Mutations in a minibinder against Polysphondylium violaceum thioredoxin

Target thioredoxin: MSIVKIIERDSDFEPYIQNTQLVLAVFSATWCGPCKALEPIVEKIAQDYQGRVSVCKIDIDDCTQTTNKYSVRSVPTCLVFVNGQKSASLAGLTSRENIIRALGI

Starting binder: GMEEAIEEIEDHLAGLPKEFAERVKRKIREKGERVGAEDSGEAIELLIMIEVAEEEGREYRRKGKPASEDIENFIRYLKWRKRRALIELKRQ

The predicted pose of the binder on its target:
């Protein structure tokens, strides 16, 4: 069972980012090849930083309002939220090291 | 530029047949040269790239080759990305 939280609907996203100091939000789609390549990287980060980083996954087909609100224009896209505020954006398939740098840890 | 647009889709091309992926990139570069894309702005360059790549996907399917799930997923990505690019253009 993954410790990455699946955001099932738009209404679940804002409460999630407001309840945690540091969030990695991964925008993806089931039809996205590079999103599948990113999954093990994100899962490992979620495991390694459990308790320090909350990791969630947003399907752009299920959460269209959230995707529009944060101007996500490619998948995968990683957004970092600090105390509910977006602090970083990484578009495309990216490395563990880039994500860790964006998280500030 | 058109190389930046190609980079944006390169991860999506990586799992596709190599001849298809290389033809898409070649056709994108050829179109960019013909229209002088460096003067067109980023949003227009992305739309040109997406239209070329989408047409190559349709041609691959039309030639009777069975569409793999990966090519169908690539076409779905292009349609989604095109919609996003048009929204961005309207905001400018």
């Amino acid at each position: 069972m993954s410790i990455v939280k699946i955001i099932e609907r738009d209404s679940d996203f804002e409460p999630y980012i407001q309840n945690t100091q540091l969030v990695l939000a991964v925008f993806s789609a089931t039809w996205c090849g590079p999103c599948k390549a990113l999954e093990p990287i994100v899962e490992k980060i979620a495991q390694d930083y459990q308790g320090r980083v909350s990791v969630c996954k947003i399907d752009i087909d299920d959460c269209t309002q959230t995707t529009n609100k944060y101007s996500v224009r490619s998948v995968p896209t990683c957004l970092v939220f600090v105390n509910g505020q977006k602090s970083a954006s990484l578009a495309g398939l990216t490395s563990r090291e880039n994500i860790i740098r964006a998280l500030g840890i | 530029g058109m190389e930046e647009a190609i980079e944006e889709i390169e991860d999506h091309l990586a799992g596709l047949p190599k001849e298809f992926a290389e033809r898409v990139k070649r056709k994108i570069r050829e179109k960019g040269e013909r229209v002088g894309a460096e003067d067109s702005g980023e949003a227009i360059e992305l739309l040109i790239m997406i239209e070329v790549a989408e047409e190559e996907g349709r041609e691959y399917r039309r030639k009777g080759k069975p569409a793999s799930e990966d090519i169908e997923n690539f076409i779905r990505y292009l349609k989604w990305r095109k919609r996003r690019a048009l929204i961005e253009l309207k905001r400018q």

All structures and outcomes here were computed with a structure prediction model rather than measured, and real binding may differ.

Round 1. H12→L/W80→F/R91→L decreased predicted affinity relative to the starting design, which remained the baseline. Binder H12, in helix 1, had rested on target P34 and hydrogen-bonded to the target's V75 backbone. In helix 4, W80 had covered target W31, I60, R73 and S74, while R91 only grazed target S71. Leucine cannot make histidine's bond and phenylalanine is smaller than tryptophan, so either might have mattered, but the variant could not be placed reliably.

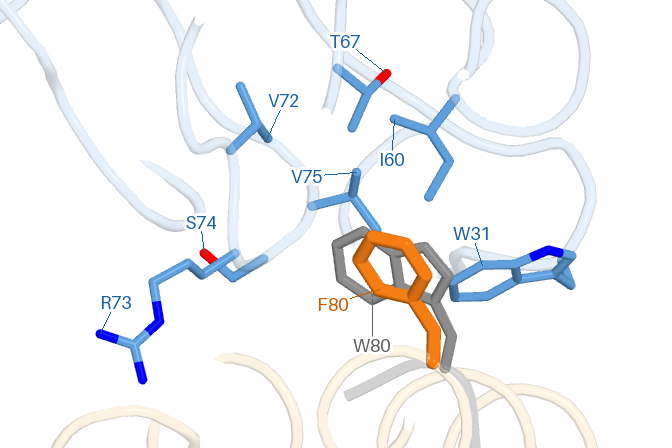
W80→F near target W31, I60, R73 and S74, with the old side chain gray, the new one orange and target residues blue. Dashes in these pictures mark polar contacts in a single prediction; the text follows the consensus of the predictions, so the two can differ.

Round 2. D11→S/N73→Q was expected to be a weaker binder. In the baseline, binder D11 in helix 1 lay against target P34, and binder N73 in helix 4 against target W31. Shortening one side chain and lengthening the other may have spoiled these fits, though the model gave no dependable arrangement to check.

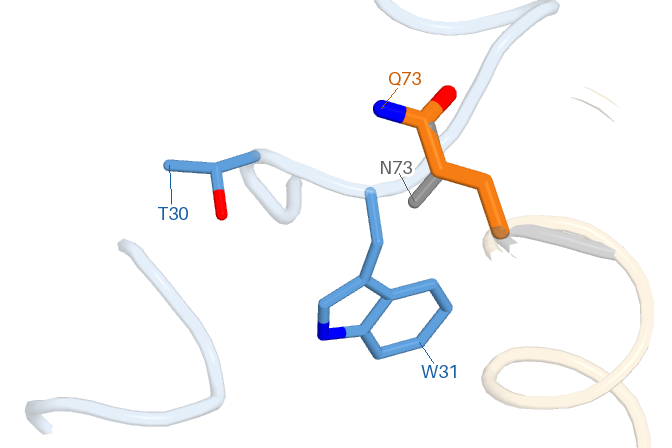
Binder N73→Q beside target T30 and W31.

Round 3. With N73→I/R76→Y/E88→Y, all in helix 4, predicted affinity fell. Binder N73 and R76 had both leaned on target W31, and E88 had formed a salt bridge with target R73. Tyrosine could not preserve that charge pairing, which was one possible cost. The variant's position on the target was uncertain.

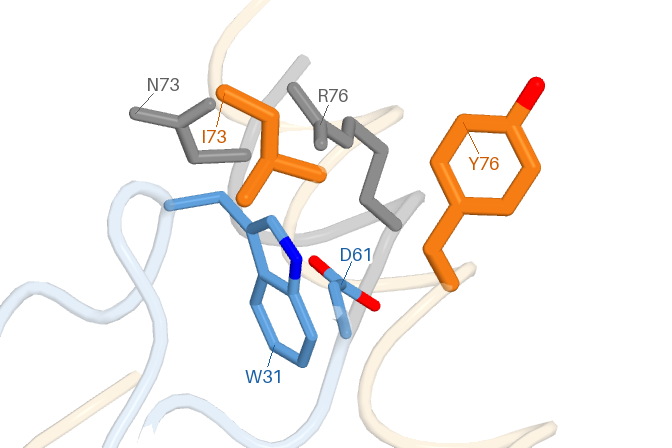
Binder N73→I/R76→Y near target W31 and D61, with the variant laid onto the earlier pose.

Round 4. D11→I/H12→Y/N73→W also gave a weaker predicted binder. It put greasier or bulkier groups at the binder positions facing target P34 and W31, and removed the histidine that bonded to the target's V75 backbone. No trustworthy complex emerged, so crowding and the loss of that bond remained only possible causes.

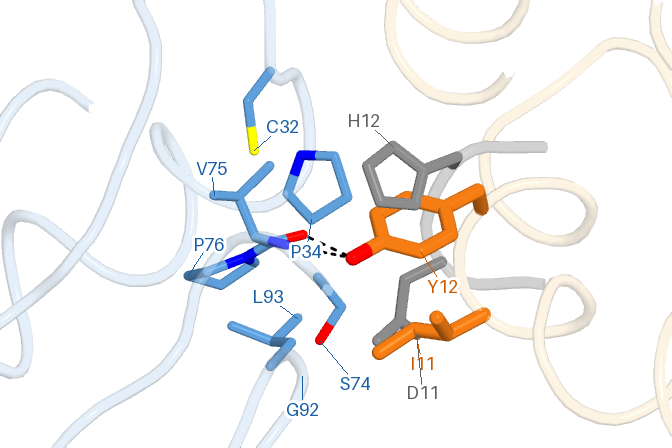
D11→I/H12→Y near target P34, V75 and L93.

Round 5. Predicted affinity decreased with D11→F/R81→K. Binder R81, in helix 4, had lain along target R73 and hydrogen-bonded to its backbone despite their like charges. Lysine kept the charge without arginine's broad hydrogen-bonding head, while phenylalanine added bulk where D11 had met target P34. The docking was too uncertain to separate these effects.

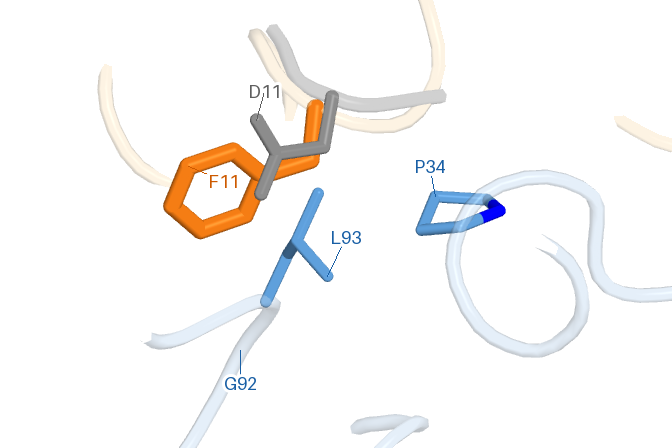
D11→F near target P34, G92 and L93.

Round 6. A43→L produced a large increase in predicted affinity and became the baseline. Neither residue at this helix 3 position made steady contact with the target. Elsewhere, binder R91 gained a hydrogen bond to the target's N68 backbone, while R81 and E88 stopped packing against target R73. These shifts did not readily explain so large a gain. Leucine may have improved the binder's own packing and steadied its binding face.

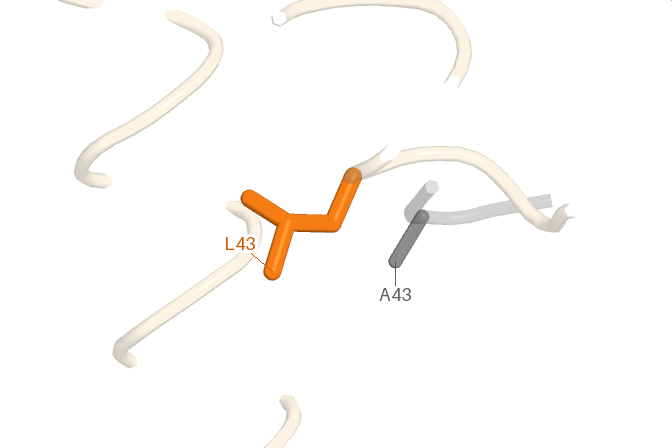
A43→L, with the old binder laid onto the new pose and no target residue close enough to draw.

Round 7. D11→T/H12→Y/I87→V was expected to be a much weaker binder. In the new baseline, binder D11 hydrogen-bonded to the backbone of target L93, and H12 to that of target V75. Replacing both probably disturbed the anchoring of helix 1, whereas I87 in helix 4 had only brushed target N68. The variant had no reliable placement to confirm this.

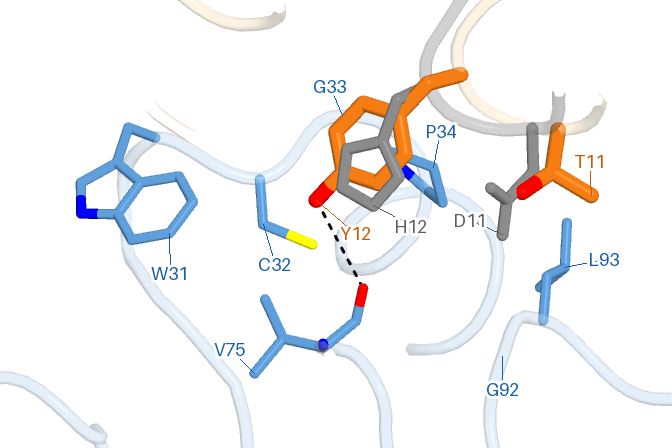
D11→T/H12→Y near target P34, V75 and L93.

Round 8. E42→Y/R84→N lowered predicted affinity. Binder E42, in helix 3, had formed a salt bridge with target R73, but tyrosine found no steady partner. In helix 4, R84 had hydrogen-bonded to target N68 and lain against target N68 and R73. Asparagine only skimmed those residues and target V72, suggesting that it was too short, though either mutation could have caused the decline.

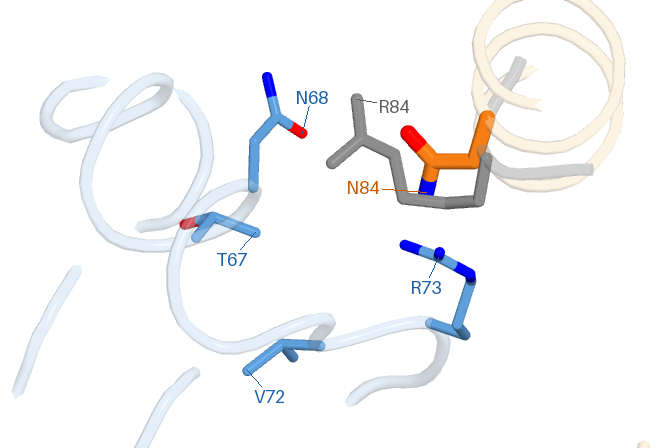
R84→N near target N68, V72 and R73.

Round 9. Predicted affinity dropped sharply with D11→E/H12→Q/R81→M. Binder D11, H12 and R81 had hydrogen-bonded to the target backbone at L93, V75 and R73, respectively. Glutamate and glutamine stayed polar but changed the reach or shape of the bonding groups, and methionine offered no equivalent donor. Those bonds may have suffered, but the model could not settle on a complex.

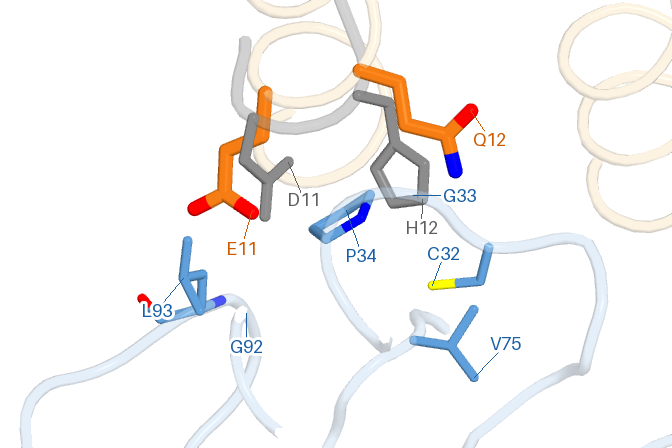
D11→E/H12→Q near target P34, V75 and L93, with the variant laid onto the earlier pose.

Round 10. G15→F/S40→A was expected to be a stronger binder, and both mutations were carried forward. Binder G15, in helix 1, had made no steady target contact, whereas phenylalanine settled over target G33 and P34. Binder H12 also gained contact with target C32. Glycine and proline present a surface that suits a flat ring, making F15 the likelier contributor. Binder loop position 40 had no steady target contact before or after, but an indirect effect remained possible.

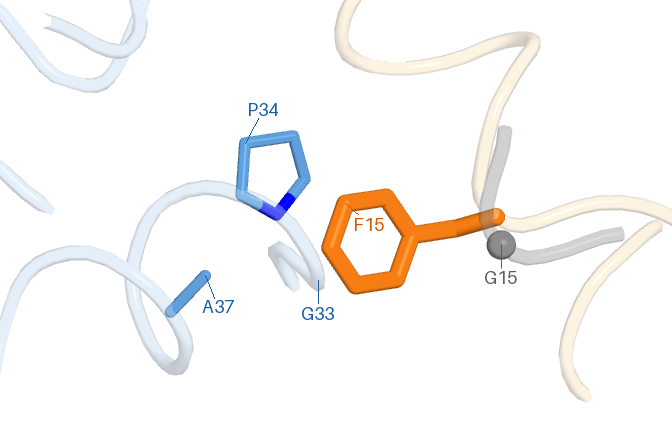
G15→F beside target G33, P34 and A37.

Round 11. E45→R/L46→Q/R84→Q increased predicted affinity and became the baseline. In helix 3, binder position 45 stayed off the target, while Q46 made a hydrogen bond to target R73 that leucine could not. Binder Q84 kept arginine's contacts with target N68 and R73, and added a hydrogen bond to the target's V72 backbone. A neutral amide plausibly suited the neighborhood of that positive target residue.

Elsewhere, binder D11 gained packing against target L93, and W80 against target V75. Binder E42 lost its salt bridge to target R73, and H12 its contact with target C32. No single mutation could be credited.

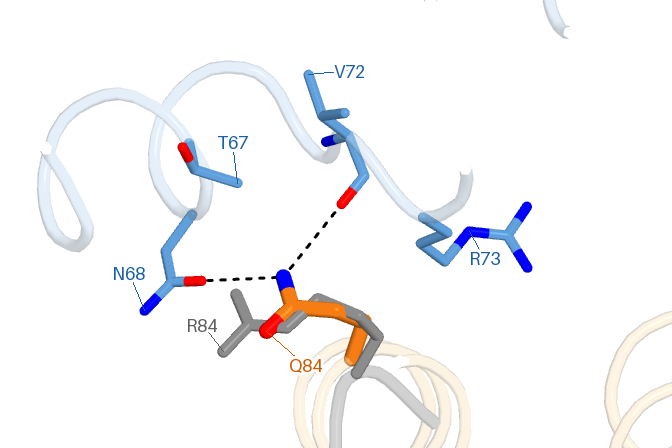
R84→Q near target N68, V72 and R73.

Round 12. D11→Q/Q84→K gave a much weaker predicted binder. Binder Q11 reproduced aspartate's contacts with target P34 and L93. K84 still bonded to target N68, but lost the bond to the target's V72 backbone and put positive charge beside target R73. Along helix 4, binder N73 lost its bond to the target's W31 backbone, R76 its salt bridge to target D61, and Y77 its contact with target S74, although W80 gained contact with target W31. This pattern suggested that lysine had unsettled the helix.

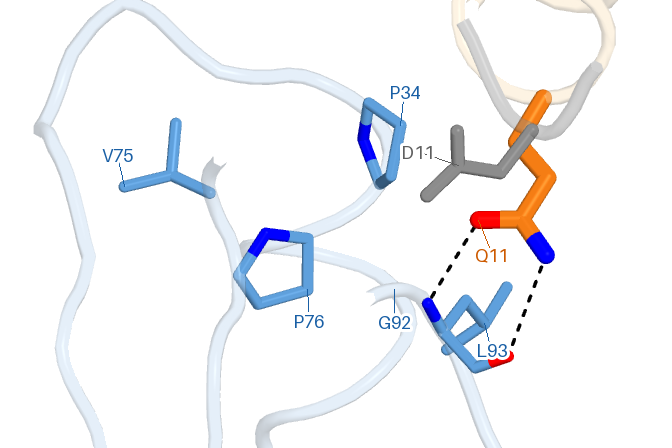
D11→Q near target P34, G92 and L93.

Round 13. Q84→E caused a large decrease in predicted affinity. Glutamate still lay against target R73, but glutamine's hydrogen bonds to target N68 and the target's V72 backbone were gone. Binder W80 also traded contact with target V72 for target W31. The two side chains are nearly the same shape, but glutamate cannot donate hydrogen bonds, so this site probably needed a donor more than a charge opposite to target R73.

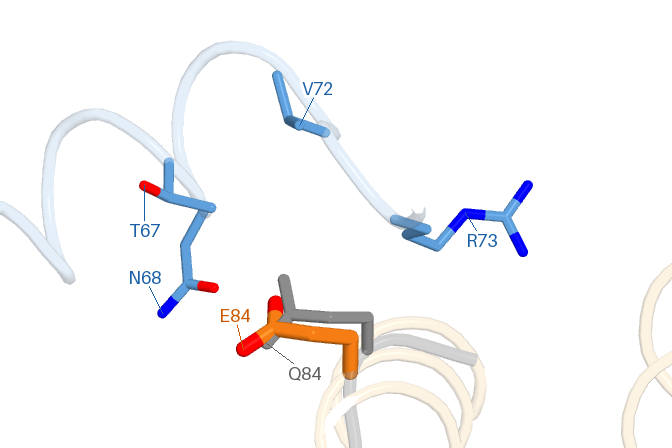
Q84→E near target N68, V72 and R73.

Round 14. D11→R/N73→H/E88→R was expected to bind far more weakly. Binder R11 only brushed target P34 and A91 to L93, losing aspartate's backbone bond. H73 still touched target W31 but lacked asparagine's bond to its backbone, and R88 brought like charge close to target R73. Binder R81 and Q84 lost their hydrogen bonds too. New packing by binder F15 on target A37 and L93, and by W80 on target W31, apparently could not compensate.

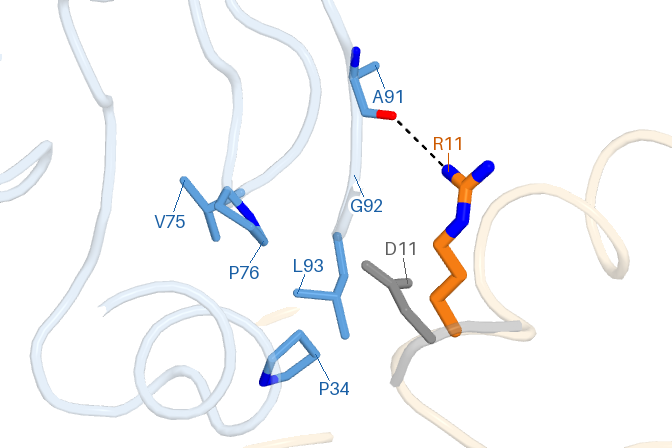
D11→R near target P34, A91, G92 and L93.

Round 15. With R76→F/W80→I/Q84→Y, predicted affinity fell steeply. Binder R76 had rested on target W31 and paired with target D61, W80 had spanned target I60 and V72 to V75, and Q84 had bonded to target N68 and V72. The mutations removed a charge, a broad ring and an amide from one face of helix 4. Any of these could have mattered, and the resulting complex was too uncertain to interpret.

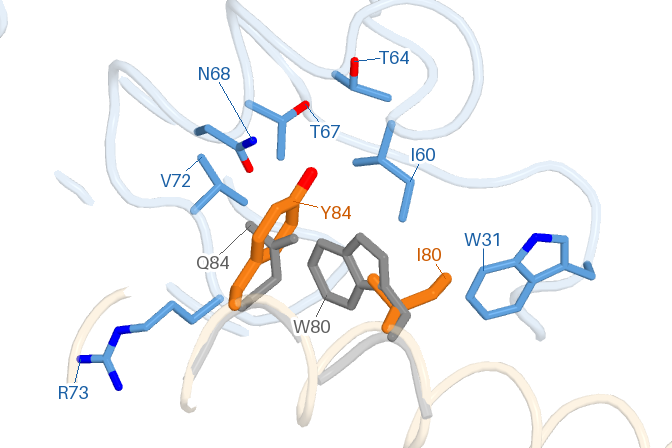
W80→I/Q84→Y near target I60, N68, V72 and R73, with the variant laid onto the earlier pose.

Round 16. F15→Y left predicted affinity essentially unchanged, and the baseline kept phenylalanine. Tyrosine covered target G33 and P34 in the same way and added a hydrogen bond to the G33 backbone. The ring seemed to be the useful part, with the new bond perhaps only repaying the cost of taking a hydroxyl out of water.

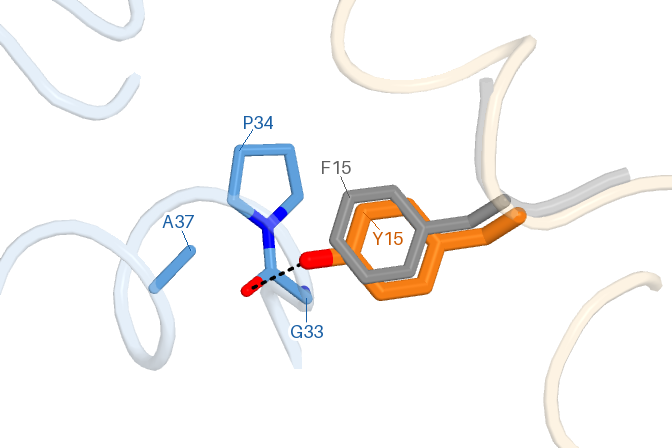
F15→Y beside target G33, P34 and A37.

Round 17. D11→Y/Y77→V/I87→N was expected to be a weaker binder. Binder Y11 spread across target P34, V75, G92 and L93, moving its backbone bond from L93 to V75. N87 bonded to target N68, which isoleucine had only grazed. Binder F15 also reached target A37 and L93, and R81 bonded to target S74. However, binder V77 touched only target W31, where tyrosine had also covered target S74 and V75. Losing that ring may have outweighed the added contacts.

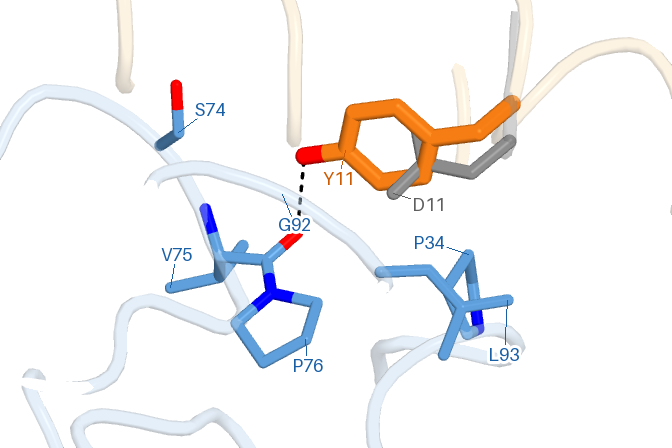
D11→Y near target P34, V75, G92 and L93.

Round 18. F15→M/R76→I/R81→K greatly decreased predicted affinity. Binder M15 still covered target G33 and P34. I76 stayed against target W31 but lost arginine's salt bridge to target D61, and K81 scarcely reached target R73, losing the bond to its backbone. Binder N73 also lost its bond to target W31, and W80 exchanged contact with target V75 for W31. Replacing the arginines seemed the likelier cause.

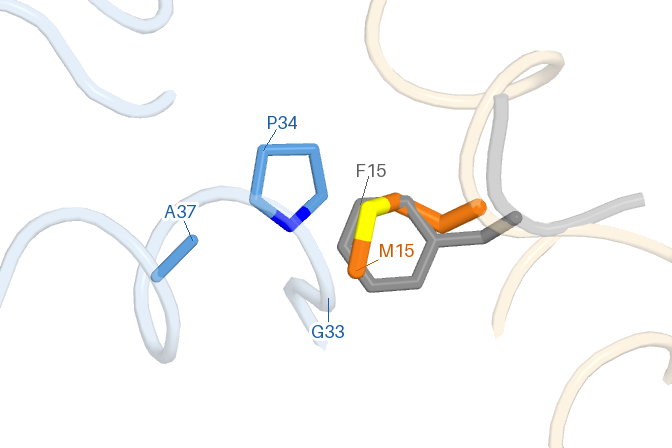
F15→M beside target G33, P34 and A37.

Round 19. A much weaker binder was predicted for H12→K/R76→Y/Q84→Y. The mutations replaced the binder's partners for the target's V75 backbone, for target D61, and for target N68 and V72. Disrupting polar contacts on both helices was a plausible cause, although the model could not position the variant with confidence.

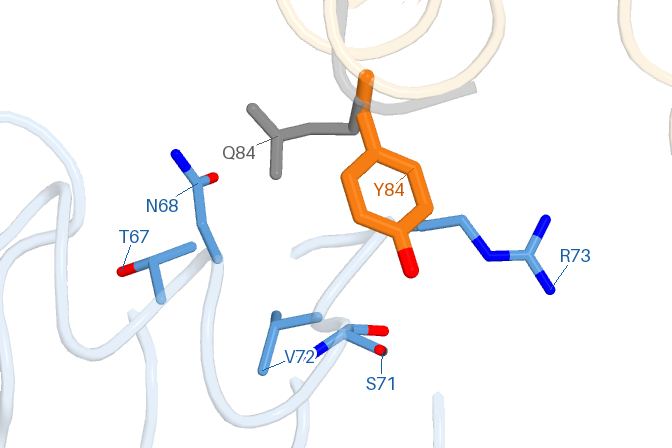
Q84→Y near target N68, V72 and R73, with the variant laid onto the earlier pose.

The best design was the one from round 11, carrying G15→F/S40→A/A43→L/E45→R/L46→Q/R84→Q. It had a confidently modelled interface and was expected to be a much stronger binder than the starting design.

Final binder: GMEEAIEEIEDHLAFLPKEFAERVKRKIREKGERVGAEDAGELIRQLIMIEVAEEEGREYRRKGKPASEDIENFIRYLKWRKRQALIELKRQ

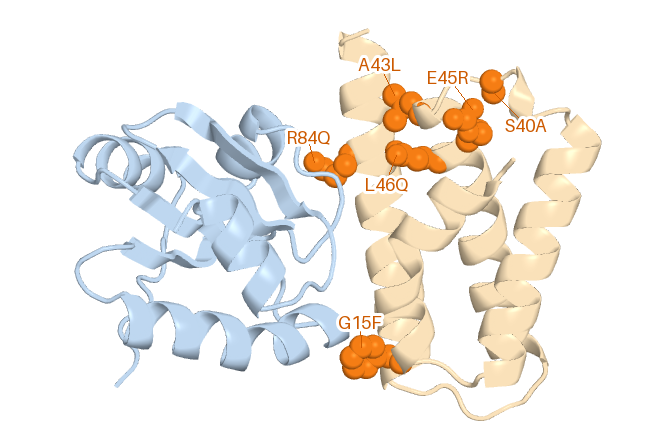
The final complex, with the target pale blue, the binder pale orange and side chains that differ from the start shown as orange spheres.

Against this target, the predictions favored aromatic packing surrounded by well-placed polar groups, many of them bonding to the target backbone. On binder helix 1, that meant D11 and H12 against target P34, bonding to target L93 and V75, and phenylalanine or tyrosine at 15 over target G33 and P34. On helix 4, it meant the large rings of Y77 and W80, together covering target W31, I60 and V72 to V75. Beside them, binder N73 bonded to target W31 and R76 paired with target D61.

Around target R73 and N68, the predictions favored hydrogen-bonding side chains at binder Q46, R81, Q84 and R91, with E88 lying against target R73. The clearest single-mutation evidence supported glutamine over glutamate at 84, and leucine over alanine at 43, away from the interface. Most other preferences rested on combined mutations and were less certain. With that caveat, the predictions argued against replacing D11 or H12, shrinking the rings at 77 and 80, giving up the arginines at 76 and 81, or putting lysine at 84 or arginine at 88 beside target R73.